# A Nanobody on a Fungal Reductase: Changes at One Interface

The surface covered here is a patchwork. An acidic stretch of helix lies beside a loop with a basic residue, a methionine and exposed backbone. Close by, a second loop is mostly small and polar, and a third region mixes greasy side chains with prolines. A binder that spans all of this needs charge in one place, grease in another and well-placed hydrogen bonds between them.

The target is 3-oxoacyl-[acyl-carrier protein] reductase from leotiomyceta, an enzyme of fatty acid synthesis; the chain shown may be one domain of it. The binder is a nanobody, a single antibody domain that makes contact mainly through three loops, CDR1 to CDR3. No binding was measured for this account: the structures and the outcomes alike are computed predictions.

Target sequence: MASVEGRVVSENHPGSAPRANRGLTANVIQVALTGGASGIGLEAAKLLSERGAILSIADVNQQGLDDALKAIKGNKHIATAVDVRDGAQVKDWIGKTVQQFGRLDSGVNLAGVARMQAPITEGTDDDWDFMMGVNGKGVFHCMREQLKHMKNGGSIVNAASIQGMVGCANTSIYAASKSVVISLTKSVAREVGPRNIRVNCIAPGVVKTPLLDPFEKGGQKVPTTMQCFDRQAHPIEIARVIAFLVSDEASYITGSNYPVDGGTTA

Starting nanobody sequence: EVQLVESGGGLVQPGGSLRLSCVGSGRILNIASVGWYRQAPGQEPEFLARISDRGRTNYADSVKGRFTISRDLAKSTVYLQMDYLKPEDTAVYYCNAIFGLGFLTAWGQGTQVTVSS

Residues are numbered sequentially along each chain, not by an antibody scheme.

In the starting model, the binder's R50 (CDR2) formed a salt bridge with the target's E122 and packed on A118. The binder's R56 paired with D126 and D127 but also sat close to R115, a like charge. S33 (CDR1) hydrogen-bonded to the backbone of Q117. From CDR3, I98 packed on Q117 and N170, F103 on I162, Q163 and C168, and F99 and L104 on P223. Each trial below altered the incumbent, the best design so far.

## 1. Trial 1: I31V

I31V, in CDR1, was expected to make almost no difference, and the starting design stayed the incumbent. I31 had only grazed the target's L212 and V222, whereas V31 packed on L211 and L212. Both side chains are greasy and differ little in size, which may be why the shift in contacts counted for so little.

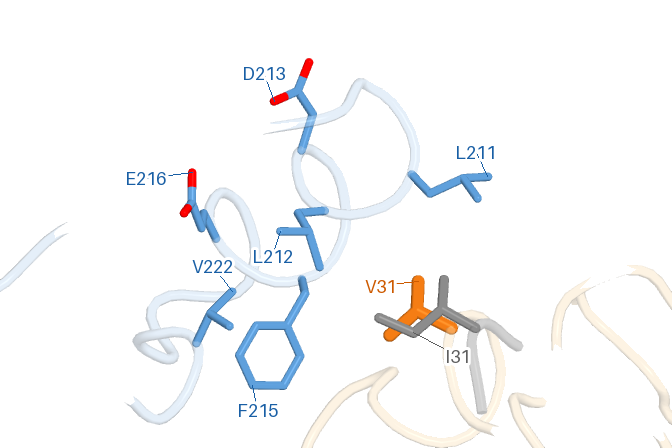
Close-up of I31V, with the old side chain in gray, the new one in orange and the target's L211, L212, D213, F215, E216 and V222 in blue. Each close-up shows one of several predicted models, with close polar atoms joined by dashes; the description keeps to bonds found in a majority of the models.

## 2. Trial 2: R50K

R50K, in CDR2, was expected to be a much weaker binder than the incumbent and was not kept. R50 had packed on the target's A118 while pairing with E122. With K50, the modelling no longer placed the nanobody with any confidence, so there are no new contacts to compare. Lysine keeps the positive charge, so charge alone was evidently not enough in the model; arginine's larger, flatter head group may be better suited to packing and pairing at once.

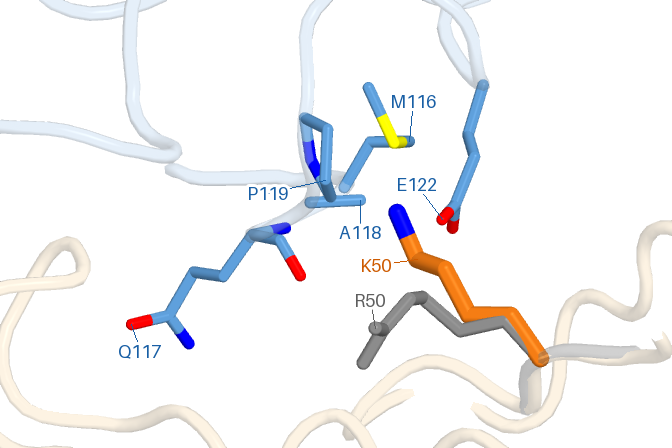
Close-up of R50K, with the variant laid onto the earlier design's pose and the target's M116, Q117, A118, P119 and E122 drawn.

## 3. Trial 3: L101G

L101G, in CDR3, was superior by the score, and the variant became the new incumbent. L101 had used its backbone, not its side chain, to hydrogen-bond with the target's Q117 and Q163. G101 kept only the bond to Q163. Elsewhere, the binder's R50, S52 and N58 all came to pack on M116. Glycine has no side chain, so the change may have let the nanobody settle closer on the CDR2 side, a gain that would outweigh one lost hydrogen bond.

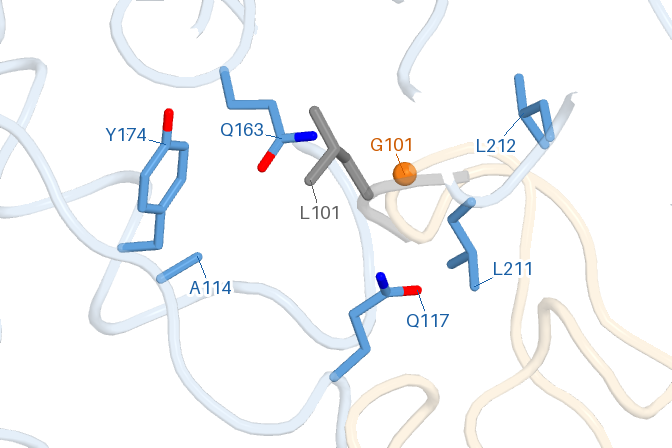
Close-up of L101G, with the target's A114, Q117, Q163, Y174, L211 and L212 drawn.

## 4. Trial 4: L104F

L104F, also in CDR3, was expected to hurt, and the incumbent carrying G101 was retained. L104 had packed on the target's P223; F104 reached further, touching P223, T224 and T225. The backbone of G101 also regained a hydrogen bond to Q117. Against this, R50, S52 and N58 all lost their packing on M116. The larger aromatic ring probably bought its local contacts at the expense of the fit around CDR2.

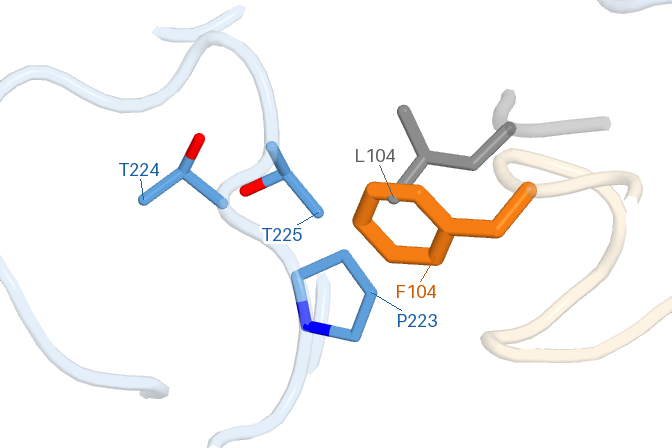
Close-up of L104F, with the target's P223, T224 and T225 drawn.

## 5. Trial 5: S52I

S52I, in CDR2, was expected to be a far weaker binder, so the incumbent stood. Both S52 and I52 packed on the target's M116, and a greasy side chain against methionine looks reasonable in isolation. Around it, however, R50 and N58 lost their own packing on M116, and R27 lost its contact with F215. Isoleucine is much bulkier than serine, and the extra volume may have pushed these neighbors out of place.

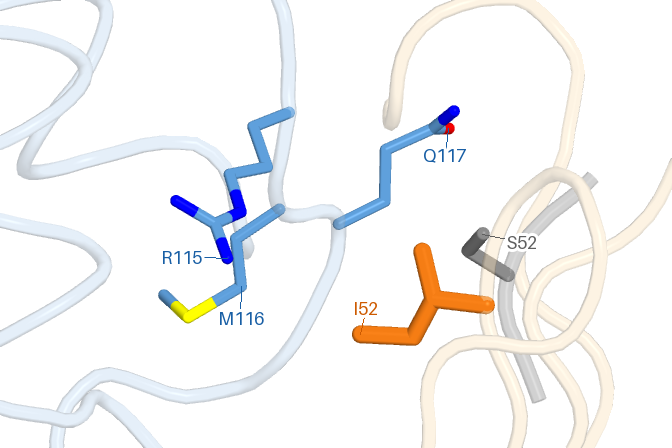
Close-up of S52I, with the target's R115, M116 and Q117 drawn.

## 6. Trial 6: I98D

I98D, in CDR3, was inferior by the score, and by a wide margin; it was set aside. I98 had packed on the target's Q117 and N170. Once aspartate took its place, the model gave no dependable placement of the binder. The likely difficulty is the swap of a greasy side chain for a charged one at a packed position, where no positively charged partner had been in contact.

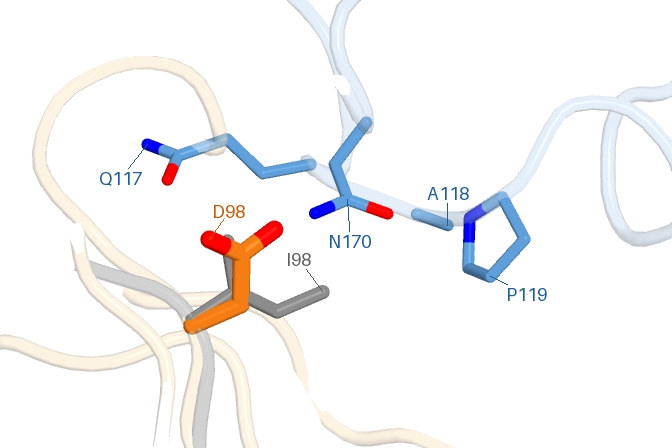
Close-up of I98D, with the variant laid onto the earlier design's pose and the target's Q117, A118, P119 and N170 drawn.

## 7. Trial 7: F103I

F103I, in CDR3, was expected to hurt badly, and F103 remained in the incumbent. The phenylalanine had packed on the target's I162 and C168. I103 is also greasy, yet the predicted complex lost its reliable arrangement. Hydrophobic character by itself therefore did not suffice; the breadth of the aromatic ring may be what this position uses.

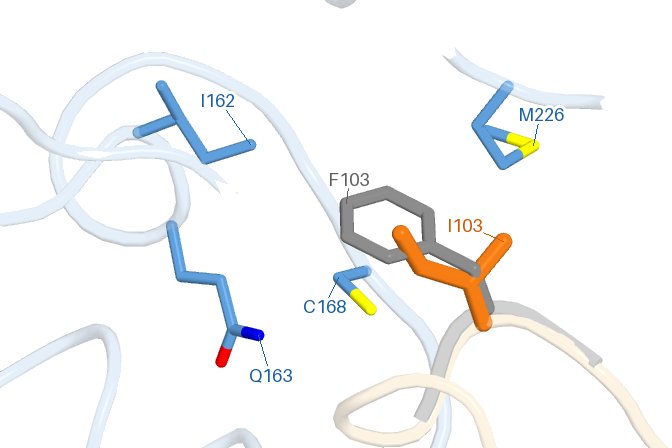
Close-up of F103I, with the variant laid onto the earlier design's pose and the target's I162, Q163, C168 and M226 drawn.

## 8. Trial 8: R50P

R50P returned to the CDR2 arginine, and this variant too was expected to be a far weaker binder; the incumbent did not change. By this stage R50 packed on both M116 and A118 of the target and kept its salt bridge with E122. Proline has no charge with which to pair with E122, and its model offered no trustworthy pose. Loss of that pairing is a plausible cause, though the failure of lysine here shows that a positive charge is not the whole requirement.

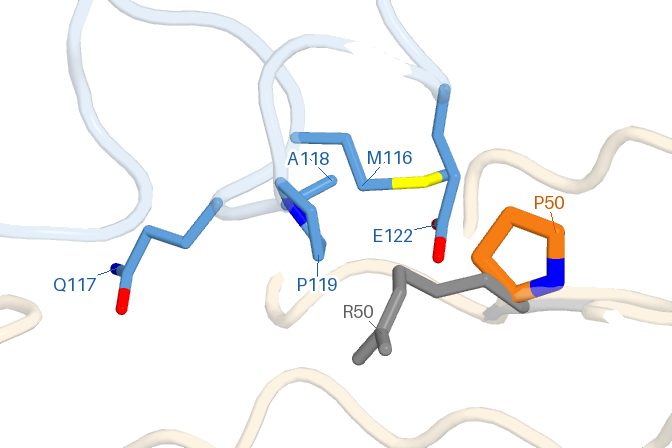
Close-up of R50P, with the variant laid onto the earlier design's pose and the target's M116, Q117, A118, P119 and E122 drawn.

## 9. Trial 9: I28V

I28V, in CDR1, was expected to leave binding about where it was, and the incumbent was kept. I28 had packed on the target's F215 and P223, while V28 only brushed F215. Valine is slightly smaller, which fits the thinner contact. That so little followed suggests this contact contributed only modestly to the prediction.

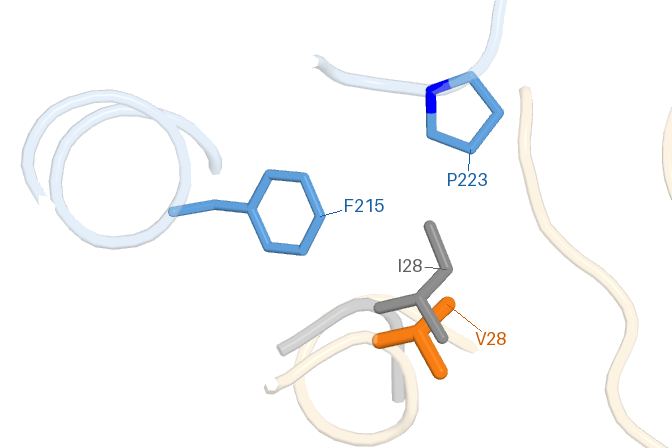
Close-up of I28V, with the target's F215 and P223 drawn.

## 10. Trial 10: R56A

R56A, in CDR2, came out level with the incumbent by the score and was not carried forward. In the incumbent, R56 packed on the target's R115 despite the like charge, and the starting model's salt bridges to D126 and D127 were no longer present. A56 made only faint contact with R115 and M116. Nearby, S52 gained a hydrogen bond to the backbone of R115, N58 exchanged its bond to the backbone of E122 for one to D127, and the backbone of S25 bonded to Q220; R27 lost its packing on F215. Relief from the like charge may have been offset by the loss of side-chain packing.

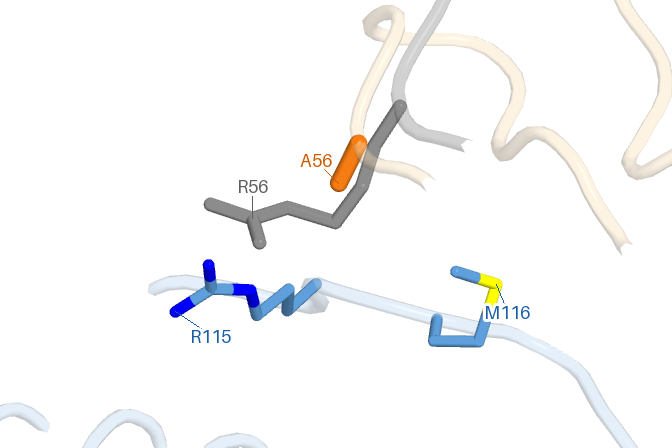
Close-up of R56A, with the target's R115 and M116 drawn.

## 11. Trial 11: R56H

R56H, at the same position, was expected to help, and this variant became the new incumbent, now carrying both G101 and H56. Like R56, H56 packed on the target's R115, but without the close like charge. S52 again gained a hydrogen bond to the backbone of R115, and N58 again moved its bond from the backbone of E122 to D127. Alanine had brought those same two bonds without a gain, so the packing that histidine retained may have made the difference.

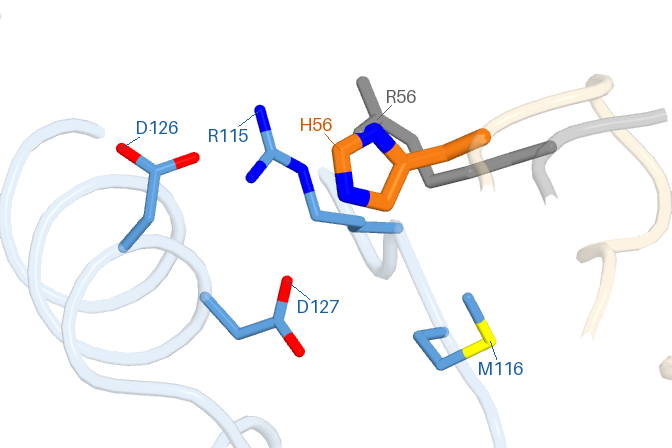
Close-up of R56H, with the target's R115, M116, D126 and D127 drawn.

## 12. Trial 12: H56Y

H56Y, again at position 56, was expected to hurt severely, and H56 stayed. Histidine had packed on the target's R115; with tyrosine, the binder could not be placed with confidence. Tyrosine is aromatic and uncharged, so those traits alone do not secure this position. Its greater size may be at fault, but the contacts do not settle the matter.

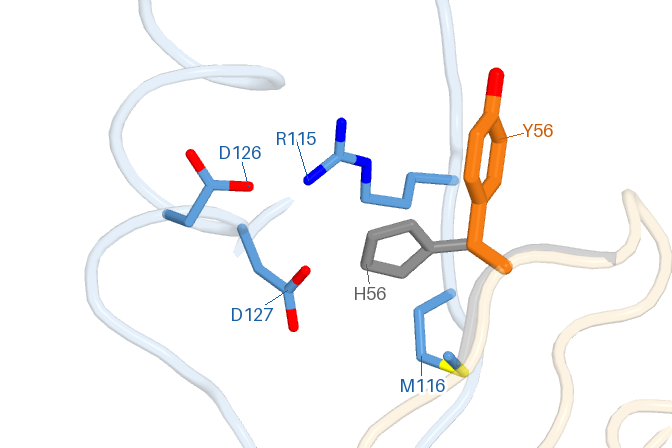
Close-up of H56Y, with the variant laid onto the earlier design's pose and the target's R115, M116, D126 and D127 drawn.

## 13. Trial 13: R27L

R27L, in CDR1, was expected to bind about as well as the incumbent, which was left unaltered. The backbone of residue 27 hydrogen-bonded to the target's Q220 before and after the change. L27 added packing on P214 and F215, a sensible match of greasy surfaces, yet the prediction did not reward it. The contacts do not show why.

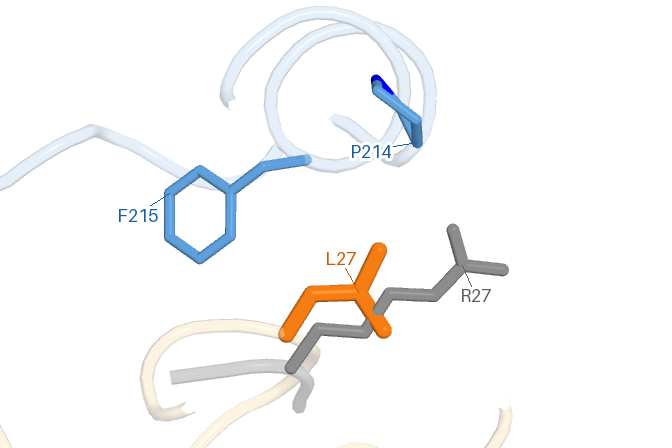
Close-up of R27L, with the target's P214 and F215 drawn.

## 14. Trial 14: S33G

S33G, in CDR1, was far inferior by the score and was dropped. The side chain of S33 had hydrogen-bonded to the backbone of the target's Q117 and packed on the same residue. Glycine has no side chain to do either, and the modelled complex lost its definition. The missing hydrogen bond is the likeliest reason.

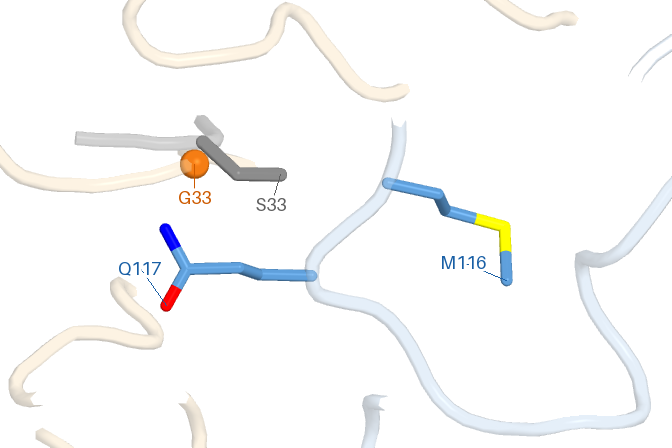
Close-up of S33G, with the target's M116 and Q117 drawn.

## 15. Trial 15: G26T

G26T, at the start of CDR1, was expected to be a much weaker binder, and the incumbent held its place. G26 had done no more than graze the target's Q220, so there was little contact to lose, yet T26 left the model without a convincing pose. The contacts explain little here; threonine's added bulk may have disturbed the loop itself.

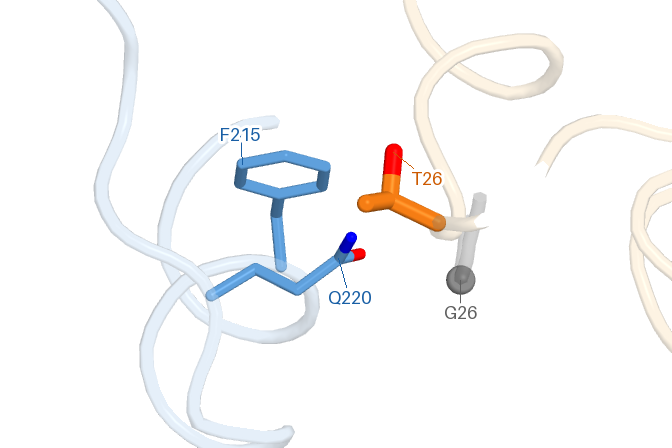
Close-up of G26T, with the variant laid onto the earlier design's pose and the target's F215 and Q220 drawn.

## 16. Trial 16: F103D

F103D, in CDR3, was expected to hurt greatly and was not adopted. In this incumbent, F103 packed on the target's C168, T225 and M226. With aspartate, the binder had no confident placement. A small, charged side chain is a poor substitute for a broad, greasy ring, which probably accounts for the result.

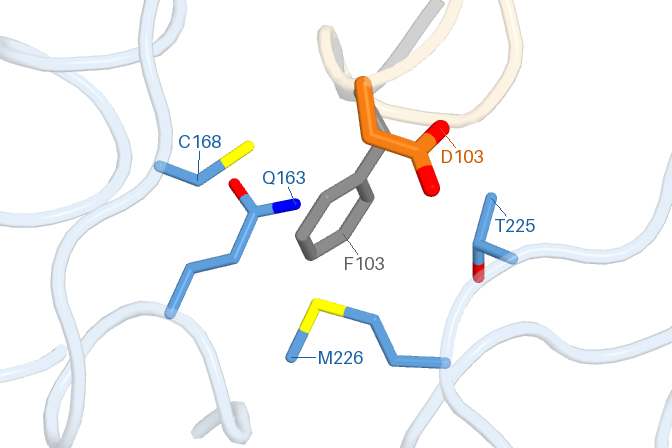
Close-up of F103D, with the variant laid onto the earlier design's pose and the target's Q163, C168, T225 and M226 drawn.

## The best design

The best design overall was the one from trial 11, which differs from the starting nanobody by L101G and R56H. It was expected to be a far stronger binder than the start, though confidence in its modelled interface is only moderate.

Final nanobody sequence: EVQLVESGGGLVQPGGSLRLSCVGSGRILNIASVGWYRQAPGQEPEFLARISDRGHTNYADSVKGRFTISRDLAKSTVYLQMDYLKPEDTAVYYCNAIFGGGFLTAWGQGTQVTVSS

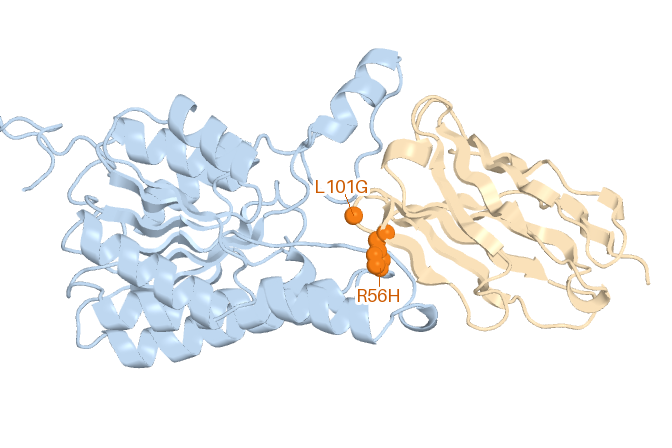
The whole final complex, with the target in pale blue, the binder in pale orange and the side chains that differ from the start as orange spheres.

## What this target wants from a binder

The predictions favor an arginine at binder position 50, facing E122, A118 and M116; neither lysine nor proline could replace it. They favor a serine at 33, whose side chain bonds to the backbone of Q117, and a small serine at 52, beside M116 and R115.

In CDR3, they favor a greasy side chain at 98, against Q117 and N170, and phenylalanine at 103, near C168, T225 and M226. Aspartate failed at both positions, and isoleucine failed at 103. Leucine at 104 was preferred to phenylalanine, and glycine at 101 to leucine.

Position 56, beside R115, is best filled by histidine. Arginine and alanine were about equal behind it, and tyrosine was much worse, so neither removing the charge nor adding an aromatic ring is a sufficient rule. Positions 27, 28 and 31 tolerated the changes tried, while glycine at 26 did not tolerate threonine.

The main things to avoid are acidic residues at the packed CDR3 positions, extra bulk near M116, and judging a change by its local contacts alone: several variants gained or kept contacts at the altered residue without any predicted benefit.